# Editing a minibinder against a Burkholderiales LytTR family protein

The target is a LytTR family DNA-binding domain-containing protein from Burkholderiales.

Target sequence: MPAHLVIADRDQTHVVRCADIEWLEAADNYVNIHLPGRSLLMRRTLAALLKDLGPAMVRTHRGAAVALGAVVAVRARAKGDATVILRSGAEVPCSRQHRAALIQSLQS

Starting minibinder: SREEVARLAERVRELVRERGLSERSQRNARRLYELMREGEDQESFGEAFHLMRQLYWAADDRDDEELRELLEEFKRAFIRFIQ

Predicted starting complex, target first:
């Protein structure tokens, strides 16, 4: 697992500590990386980025993943889905297909 | 183009209001429009991406196919714009 991610921007390169990543949201080949107080958009698939980041990040939805250390609660929703509440106050969707694995990861 | 993403963001804002989505969704749509008019940096693009996703979730909760389709159109234009 890398200690940092490197994200190119127009005239600078952002260096992100992987330990600072709170959660990820994604569509197509873009992932928005949520950090304390800001976010950065990176051209990657969610699957590829999660493979690089390893087990500290857990997928909660087709388009979302959370850092286990950031989770403070999991609130039930309709039809078996859930909302993950993070220390920052962010609310992240969790589909029913991913809920059991999320809970298991939190218990480890 | 900026003109295309701003036009689509305006259409999103109008439809969100017409459908009577929550005050949060209406604020999100207004902010998205502002960002598409003026934002130039990675933080602005990250914020716009997040607002688009929040609006999509709101549309999905309402099972609003027209709004979902508009947001998909906006997404395609947004991705072309930030490349």
């Amino acid at each position: 697992m890398p200690a940092h991610l490197v994200i190119a921007d127009r005239d600078q390169t952002h260096v992100v500590r992987c330990a600072d990543i709170e959660w990820l949201e994604a569509a197509d080949n873009y992932v928005n990386i949520h950090l304390p107080g800001r976010s950065l958009l990176m051209r990657r698939t969610l699957a590829a980025l999660l493979k690089d980041l390893g087990p500290a990040m857990v997928r909660t939805h087709r388009g979302a993943a959370v850092a286990l250390g950031a989770v403070v609660a999991v609130r039930a929703r309709a039809k078996g889905d859930a909302t993950v509440i993070l220390r920052s106050g962010a609310e992240v969707p969790c589909s029913r297909q991913h809920r059991a694995a999320l809970i298991q990861s939190l218990q480890s | 183009s900026r003109e295309e993403v701003a036009r689509l963001a305006e259409r999103v804002r109008e439809l969100v209001r017409e459908r009577g989505l929550s005050e949060r969704s209406q604020r999100n749509a207004r902010r998205l429009y502002e960002l598409m008019r003026e934002g130039e940096d990675q933080e602005s693009f990250g914020e716009a991406f997040h607002l688009m996703r929040q609006l999509y979730w709101a549309a999905d909760d309402r099972d609003d196919e027209e709004l979902r389709e508009l947001l998909e159109e906006f997404k395609r234009a947004f991705i072309r714009f930030i490349q």

All structures and binding effects here are computed predictions, not experimental findings.

## Step 1: p.Gln42Asn and p.Ile82Lys

Gln42, in the binder's third helix, rests against target Asp9 and Leu40 and hydrogen-bonds to the Leu41 backbone. Ile82, in the fourth helix, leans on target Tyr30. Put simply, the pair makes this binder stick less tightly in the prediction. Both new residues keep the old contacts and add packing with Leu41, but binder Phe49 loses Asn32 and Leu41. That disturbance may be the cost, though neither edit is isolated.

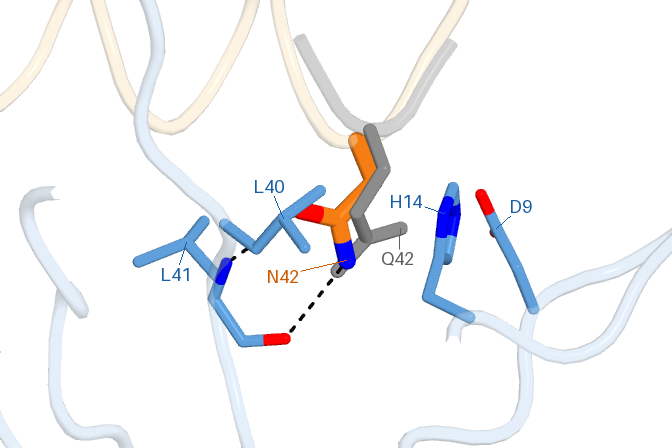
The p.Gln42Asn edit, old side chain gray and new orange, with target Asp9, His14, Leu40 and Leu41 in blue. Here and below, any dashes link polar atoms that lie close in one sampled model; only those that persist from model to model count as bonds in the text.

## Step 2: p.Glu40Lys, p.Phe45Ile and p.Glu47Asp

Binder Glu40, in a loop, grazes target Arg10, while Phe45 and Glu47 in helix 3 brush Leu41 and Ser39, respectively. These edits in the binder greatly weaken predicted binding. No reliable bound arrangement emerges, which such light contacts hardly explain; perhaps Phe45 supports the binder's own fold.

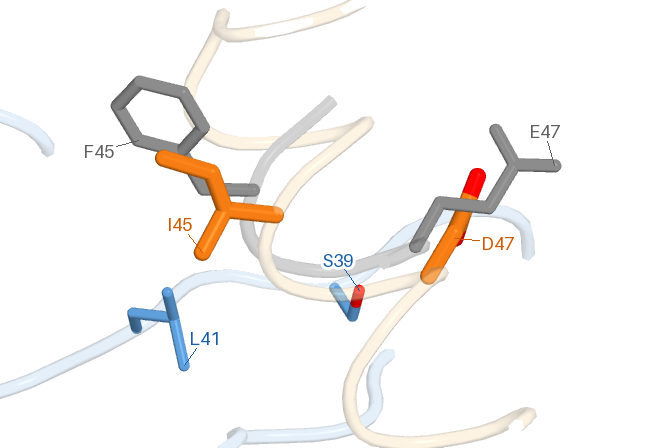
The p.Phe45Ile and p.Glu47Asp edits with target Ser39 and Leu41.

## Step 3: p.Arg53Lys

Binder Arg53, in helix 3, skims target Glu25, Ala26, Ala27 and Gly63. The model says lysine leaves the interface about as strong as before. Lys53 keeps the positive charge and hydrogen-bonds to the Ala26 backbone, to no evident benefit. The starting design remains the current lead.

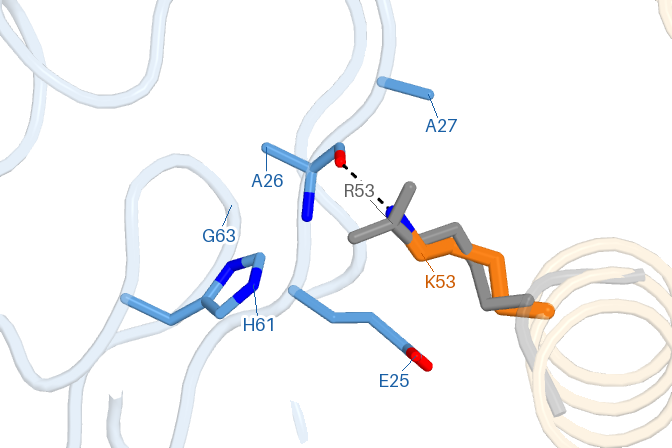
The p.Arg53Lys edit with target Glu25, Ala26 and Ala27.

## Step 4: p.Arg53Glu, p.Ile79Ser and p.Ile82Val

The same arginine changes along with the helix 4 isoleucines that cover target Tyr30. Judged against the current lead, this variant's predicted hold is looser. Val82 still meets the ring, but Ser79 only grazes it. Glu53 lies against target Glu25, and binder Asp41 approaches Asp9. Lost hydrophobic cover and neighbouring acids plausibly outweigh a new salt bridge from binder Glu40 to Arg10.

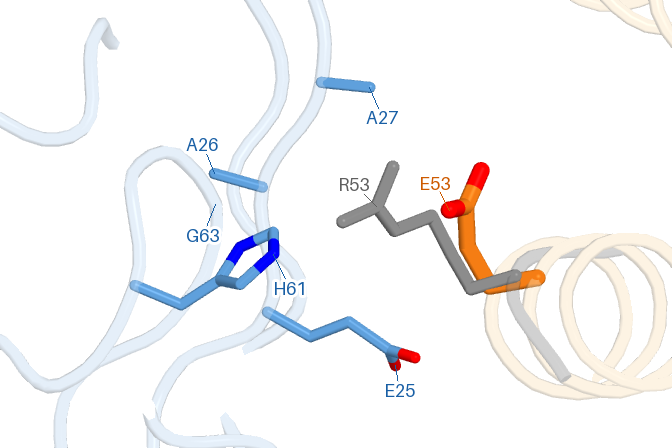
The p.Arg53Glu edit with target Glu25, Ala26 and Ala27.

## Step 5: p.Gly46Asn

Binder Gly46, in helix 3, makes a backbone hydrogen bond with target Asn32. Asparagine here is expected to lower affinity sharply. The complex can no longer be modelled with confidence. The helix probably lies too close to the target's strands to admit a side chain this large.

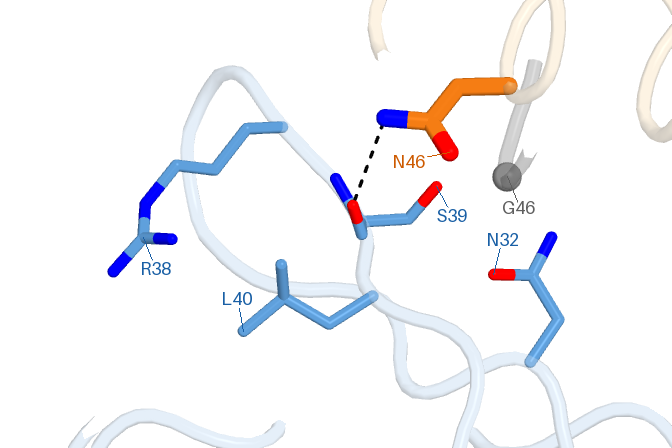
The p.Gly46Asn edit with target Asn32, Arg38, Ser39 and Leu40.

## Step 6: p.Glu43Lys, p.Phe49His and p.Phe78His

Binder Phe49 nestles among target Glu25, Ala26, Ala27, Tyr30, Asn32 and Leu41. Glu43 brushes Arg38 and Ser39, and Phe78 brushes Leu41. Put simply, the modelled binder sticks far less tightly. It finds no convincing placement. A polar ring at 49 and a positive charge near Arg38 are both suspects, but I cannot separate the edits.

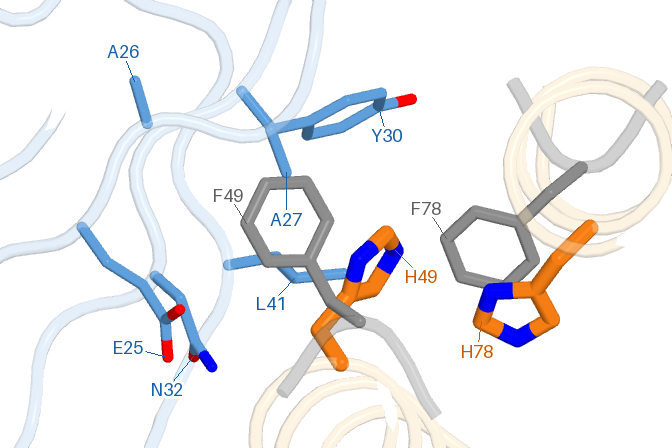
The p.Phe49His and p.Phe78His edits with target Glu25, Ala27, Tyr30, Asn32 and Leu41.

## Step 7: p.Gln83Glu

Gln83, the binder's last residue, makes glancing contact with target Tyr30. This edit leaves predicted binding essentially as it is. Glu83 settles against the ring and forms a salt bridge with target Arg43, but an ion pair at a chain end may be too exposed to matter. Gln83 stays.

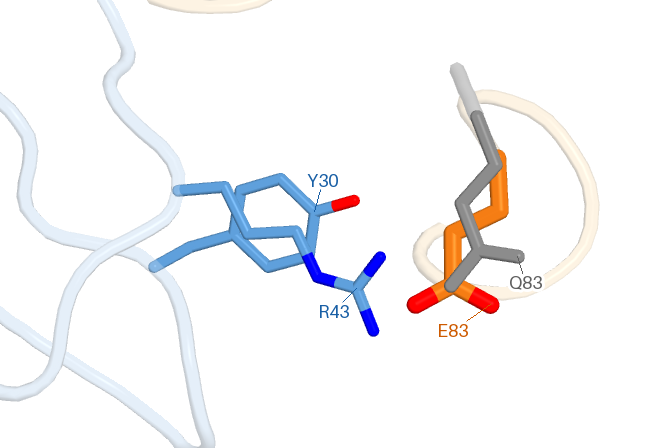
The p.Gln83Glu edit with target Tyr30 and Arg43.

## Step 8: p.Ser25Asn, p.Gln42Asn and p.Tyr56Met

Binder Ser25 in helix 2 and Tyr56 in helix 3 have no lasting target contact; Gln42 meets Asp9, Leu40 and the Leu41 backbone. The model says these edits strengthen the interface, and all three enter the current lead. Asn42 keeps the hydrogen bond and adds packing with Leu41, while Asn25 and Met56 stay off the target. Since Asn42 did the same in step 1, the contacts alone do not explain the gain.

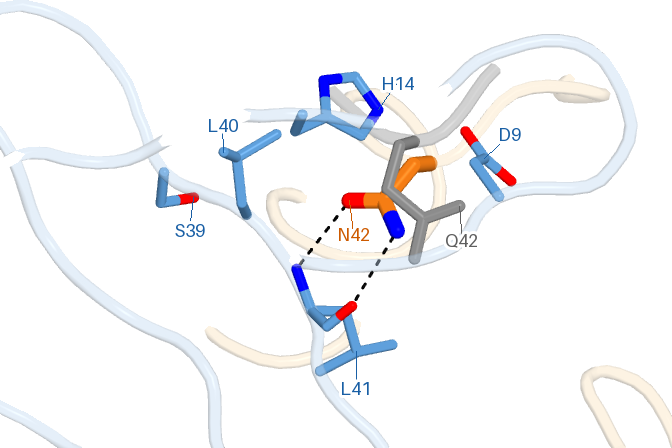
The p.Gln42Asn edit with target Asp9, Ser39, Leu40 and Leu41.

## Step 9: p.Glu47Gln, p.Phe49Lys and p.Ile82Val

Binder Glu47 grazes target Ser39, Phe49 fills the patch between Ala27 and Leu41, and Ile82 meets Tyr30. Against the current lead, the computed hold is far looser. No trustworthy complex results. Burying a charge in place of the phenyl ring is the likeliest cause, although the other edits may contribute.

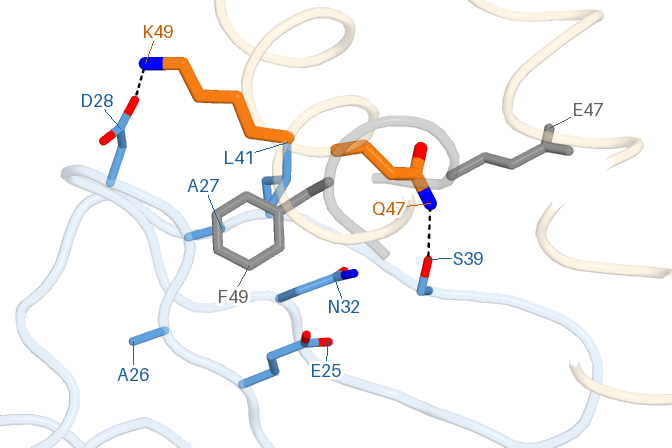
The p.Phe49Lys and p.Glu47Gln edits with target Glu25, Ala27, Asn32, Ser39 and Leu41.

## Step 10: p.Glu43Val and p.Ile79Leu

In the current lead, binder Glu43 forms a salt bridge with target Arg38, and Ile79 rests on Tyr30. The pair is expected to lower affinity. Leu79 keeps Tyr30 and reaches Asp28, whereas Val43 merely brushes Ser39 and Leu40. I suspect the missing salt bridge.

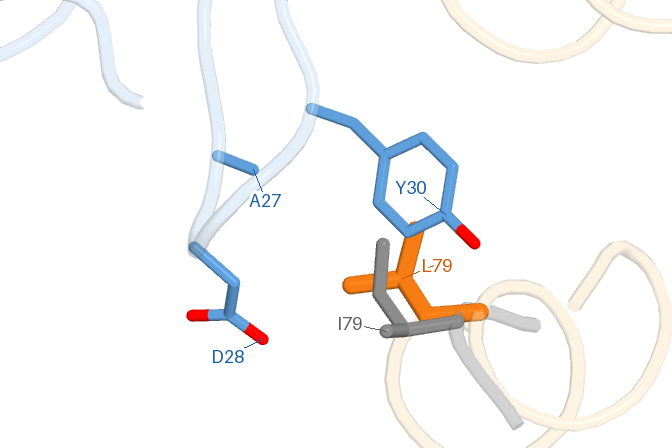
The p.Ile79Leu edit with target Ala27, Asp28 and Tyr30.

## Step 11: p.Phe49Tyr

This edit adds a hydroxyl to the binder ring that spans target Glu25 to Ala27, Tyr30, Asn32 and Leu41. Put simply, it makes the binder stick less tightly in the model. Tyr49 hydrogen-bonds to the Ala26 backbone but gives up Tyr30, Asn32 and Leu41. Binder His50 also loses Glu25, and Ile79 loses Tyr30. Accommodating the hydroxyl seems to unsettle the surrounding fit.

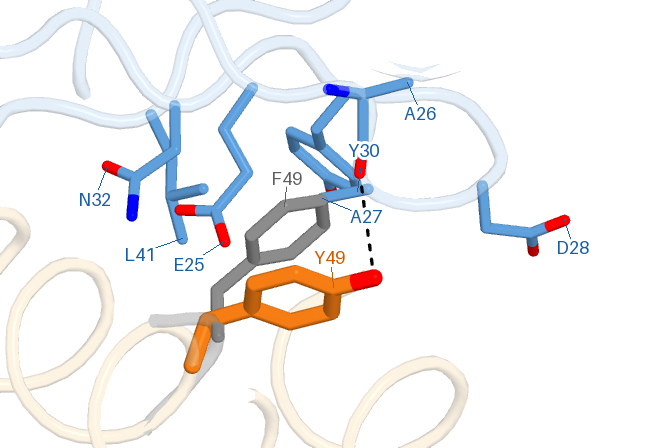
The p.Phe49Tyr edit with target Glu25, Ala26, Ala27, Tyr30, Asn32 and Leu41.

## Step 12: p.Glu47Leu, p.Phe49Glu and p.Lys75Glu

Binder Glu47 skims target Ser39, Phe49 occupies its usual patch, and Lys75 in helix 4 pairs with Asp28. These edits weaken predicted binding severely. Leu47 still only skims Ser39, Glu75 loses the target, and Glu49 hydrogen-bonds to Asn32 but sits close to Glu25. Repulsion and the broken ion pair probably outweigh a new salt bridge from binder Arg53 to Glu25.

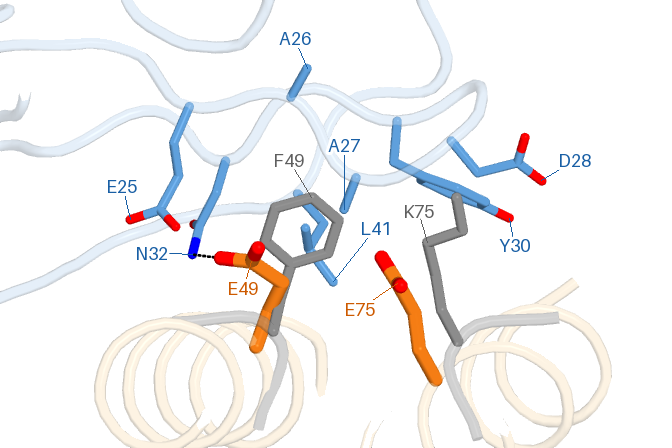
The p.Phe49Glu and p.Lys75Glu edits with target Glu25, Asp28, Tyr30 and Asn32.

## Step 13: p.Glu47Met, p.Phe49Tyr and p.Arg53Tyr

Along the binder's third helix, Glu47 grazes target Ser39, Phe49 reaches from Glu25 to Leu41, and Arg53 now lies against Glu25. The model says the interface becomes much weaker. Met47 adds nothing, and Tyr53 only brushes Glu25, His61 and Gly63. Tyr49 bonds to the Ala27 backbone and retains most of the patch, but loses Tyr30, as does binder Gln83. These modest shifts do not fully explain so large a drop.

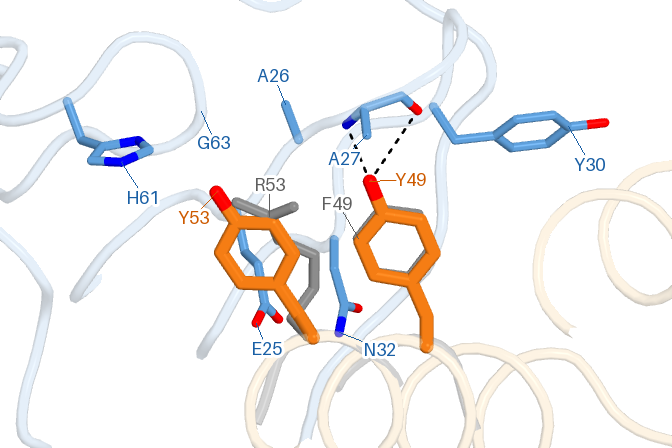
The p.Phe49Tyr and p.Arg53Tyr edits with target Glu25, Ala27, Tyr30, His61 and Gly63.

## Step 14: p.Glu34Ala and p.Arg53Lys

Binder Glu34, in helix 2, makes no persistent target contact, and Arg53 lies against target Glu25. Judged against the current lead, the predicted hold is firmer, so both edits are carried forward. Lys53 keeps Glu25 and bonds to the Ala26 backbone; Ala34 remains off the interface. Lysine alone was neutral in the starting design, so the gain may depend on helix-favoring Ala34 or on the step 8 edits.

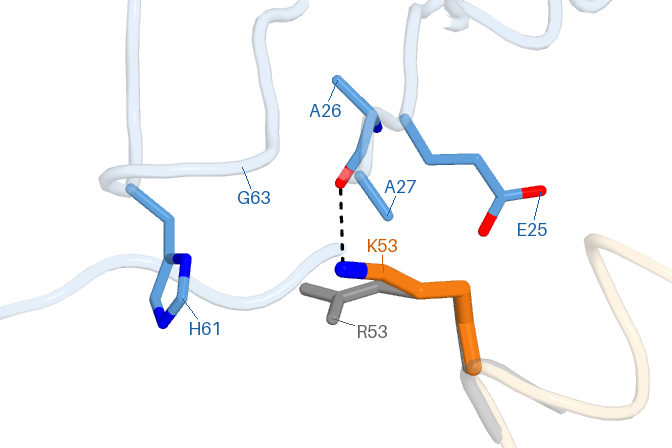
The p.Arg53Lys edit with target Glu25, Ala26, Ala27 and His61.

## Step 15: p.Lys53Leu

Binder Lys53 now contacts target Glu25 and the Ala26 backbone. Leucine is expected to leave affinity about intact. It keeps the packing without the charge or the hydrogen bond, suggesting that neither is essential. The current lead retains lysine.

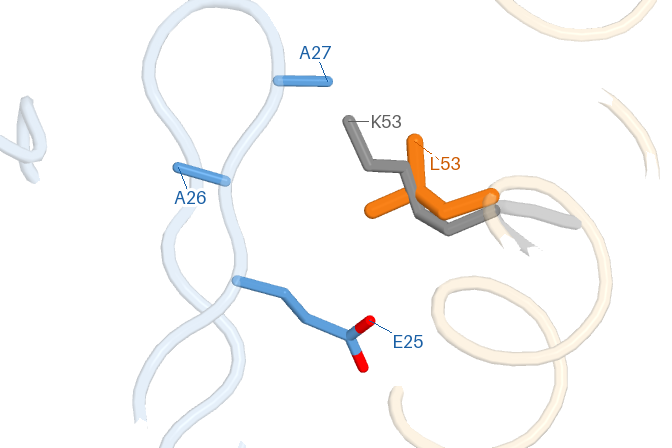
The p.Lys53Leu edit with target Glu25, Ala26 and Ala27.

## Step 16: p.Glu40Ala, p.Glu43Ile and p.Phe49Leu

Binder Glu40 makes a backbone hydrogen bond with target Arg10, Glu43 pairs with Arg38 and touches Leu40, and Phe49 fills its patch. Put simply, the edited binder is predicted to stick less tightly. The hydrogen bond and salt bridge disappear, and Leu49 reaches only Glu25. Hydrophobicity without the broad ring looks insufficient, though the losses are confounded.

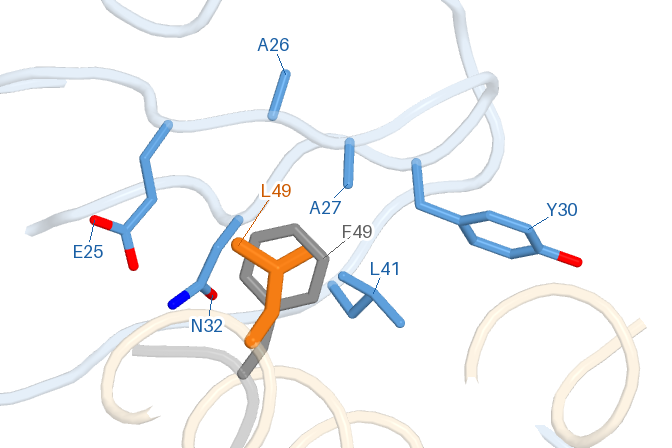
The p.Phe49Leu edit with target Glu25, Ala27, Tyr30, Asn32 and Leu41.

## Step 17: p.His50Ser

Binder His50, in helix 3, lies against target Trp23, Glu25 and His34 and hydrogen-bonds to Glu25. Serine here weakens computed binding. It preserves the hydrogen bond but none of the packing, so the ring's bulk appears to be what counts.

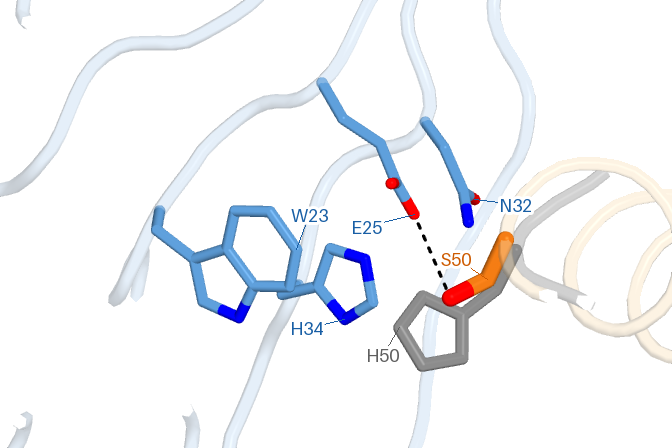
The p.His50Ser edit with target Trp23, Glu25 and His34.

## Step 18: p.Gly46Ala

Binder Gly46 meets target Asn32 through its backbone hydrogen bond. The model says alanine strengthens the interface, and it joins the current lead. The bond survives, and the methyl group tucks against Ser39 and Leu40. There seems to be room for a methyl but not for asparagine, and alanine may also steady the helix.

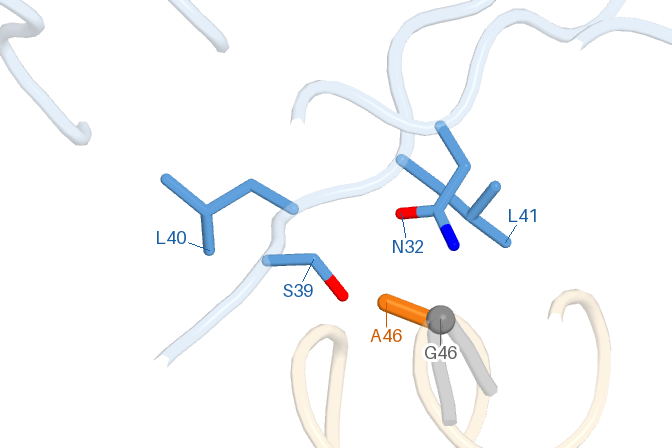
The p.Gly46Ala edit with target Asn32, Ser39 and Leu40.

## Step 19: p.Arg19Gln and p.Trp57Phe

Binder Arg19, in helix 1, has no stable target contact, while Trp57 in helix 3 rests on target His61 and Pro93. Against the current lead, the predicted hold is neither firmer nor looser. Phe57 keeps both partners, so a smaller ring apparently suffices. Neither edit is kept.

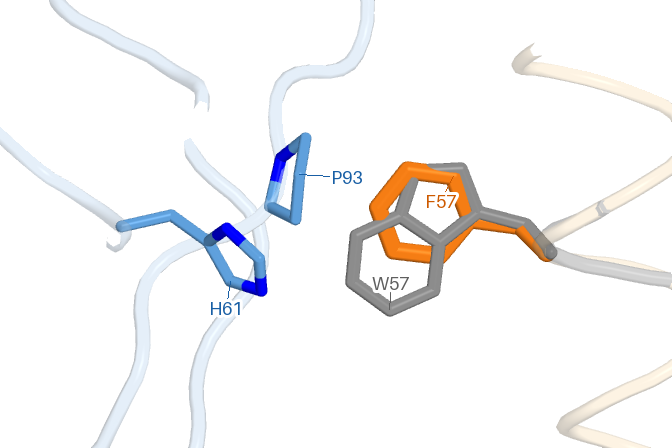
The p.Trp57Phe edit with target His61 and Pro93.

## The final design and what this target wants

The best design overall comes from step 18 and carries p.Ser25Asn, p.Glu34Ala, p.Gln42Asn, p.Gly46Ala, p.Arg53Lys and p.Tyr56Met. Its interface is confidently modelled, and its predicted binding is far better than at the start.

Final sequence: SREEVARLAERVRELVRERGLSERNQRNARRLYALMREGEDNESFAEAFHLMKQLMWAADDRDDEELRELLEEFKRAFIRFIQ

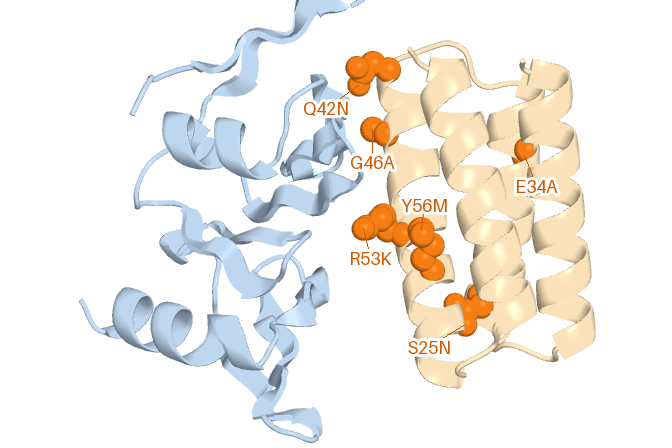
The final complex, target pale blue and binder pale orange, with side chains that differ from the start as orange spheres.

The predictions favor a binder whose third helix lies closely along the target's strands. They favor phenylalanine at binder position 49, where every variant with a replacement fared worse, although only tyrosine was tested alone. Position 46 prefers alanine against target Ser39 and Leu40, and position 50 prefers the histidine ring to serine against Trp23, Glu25 and His34.

Around that core, the evidence is less direct. It supports an amide at binder position 42 for the target's Leu41 backbone, glutamate at 43 for Arg38, and hydrophobic residues at 79 and 82 over Tyr30. Position 53 accepts lysine, arginine or leucine, and 57 accepts tryptophan or phenylalanine against His61 and Pro93.

The predictions argue against crowding position 46, putting polar or charged groups at 49, and placing acids beside target Glu25 or Asp28. Above all, they discourage trading close packing for an extra hydrogen bond or salt bridge.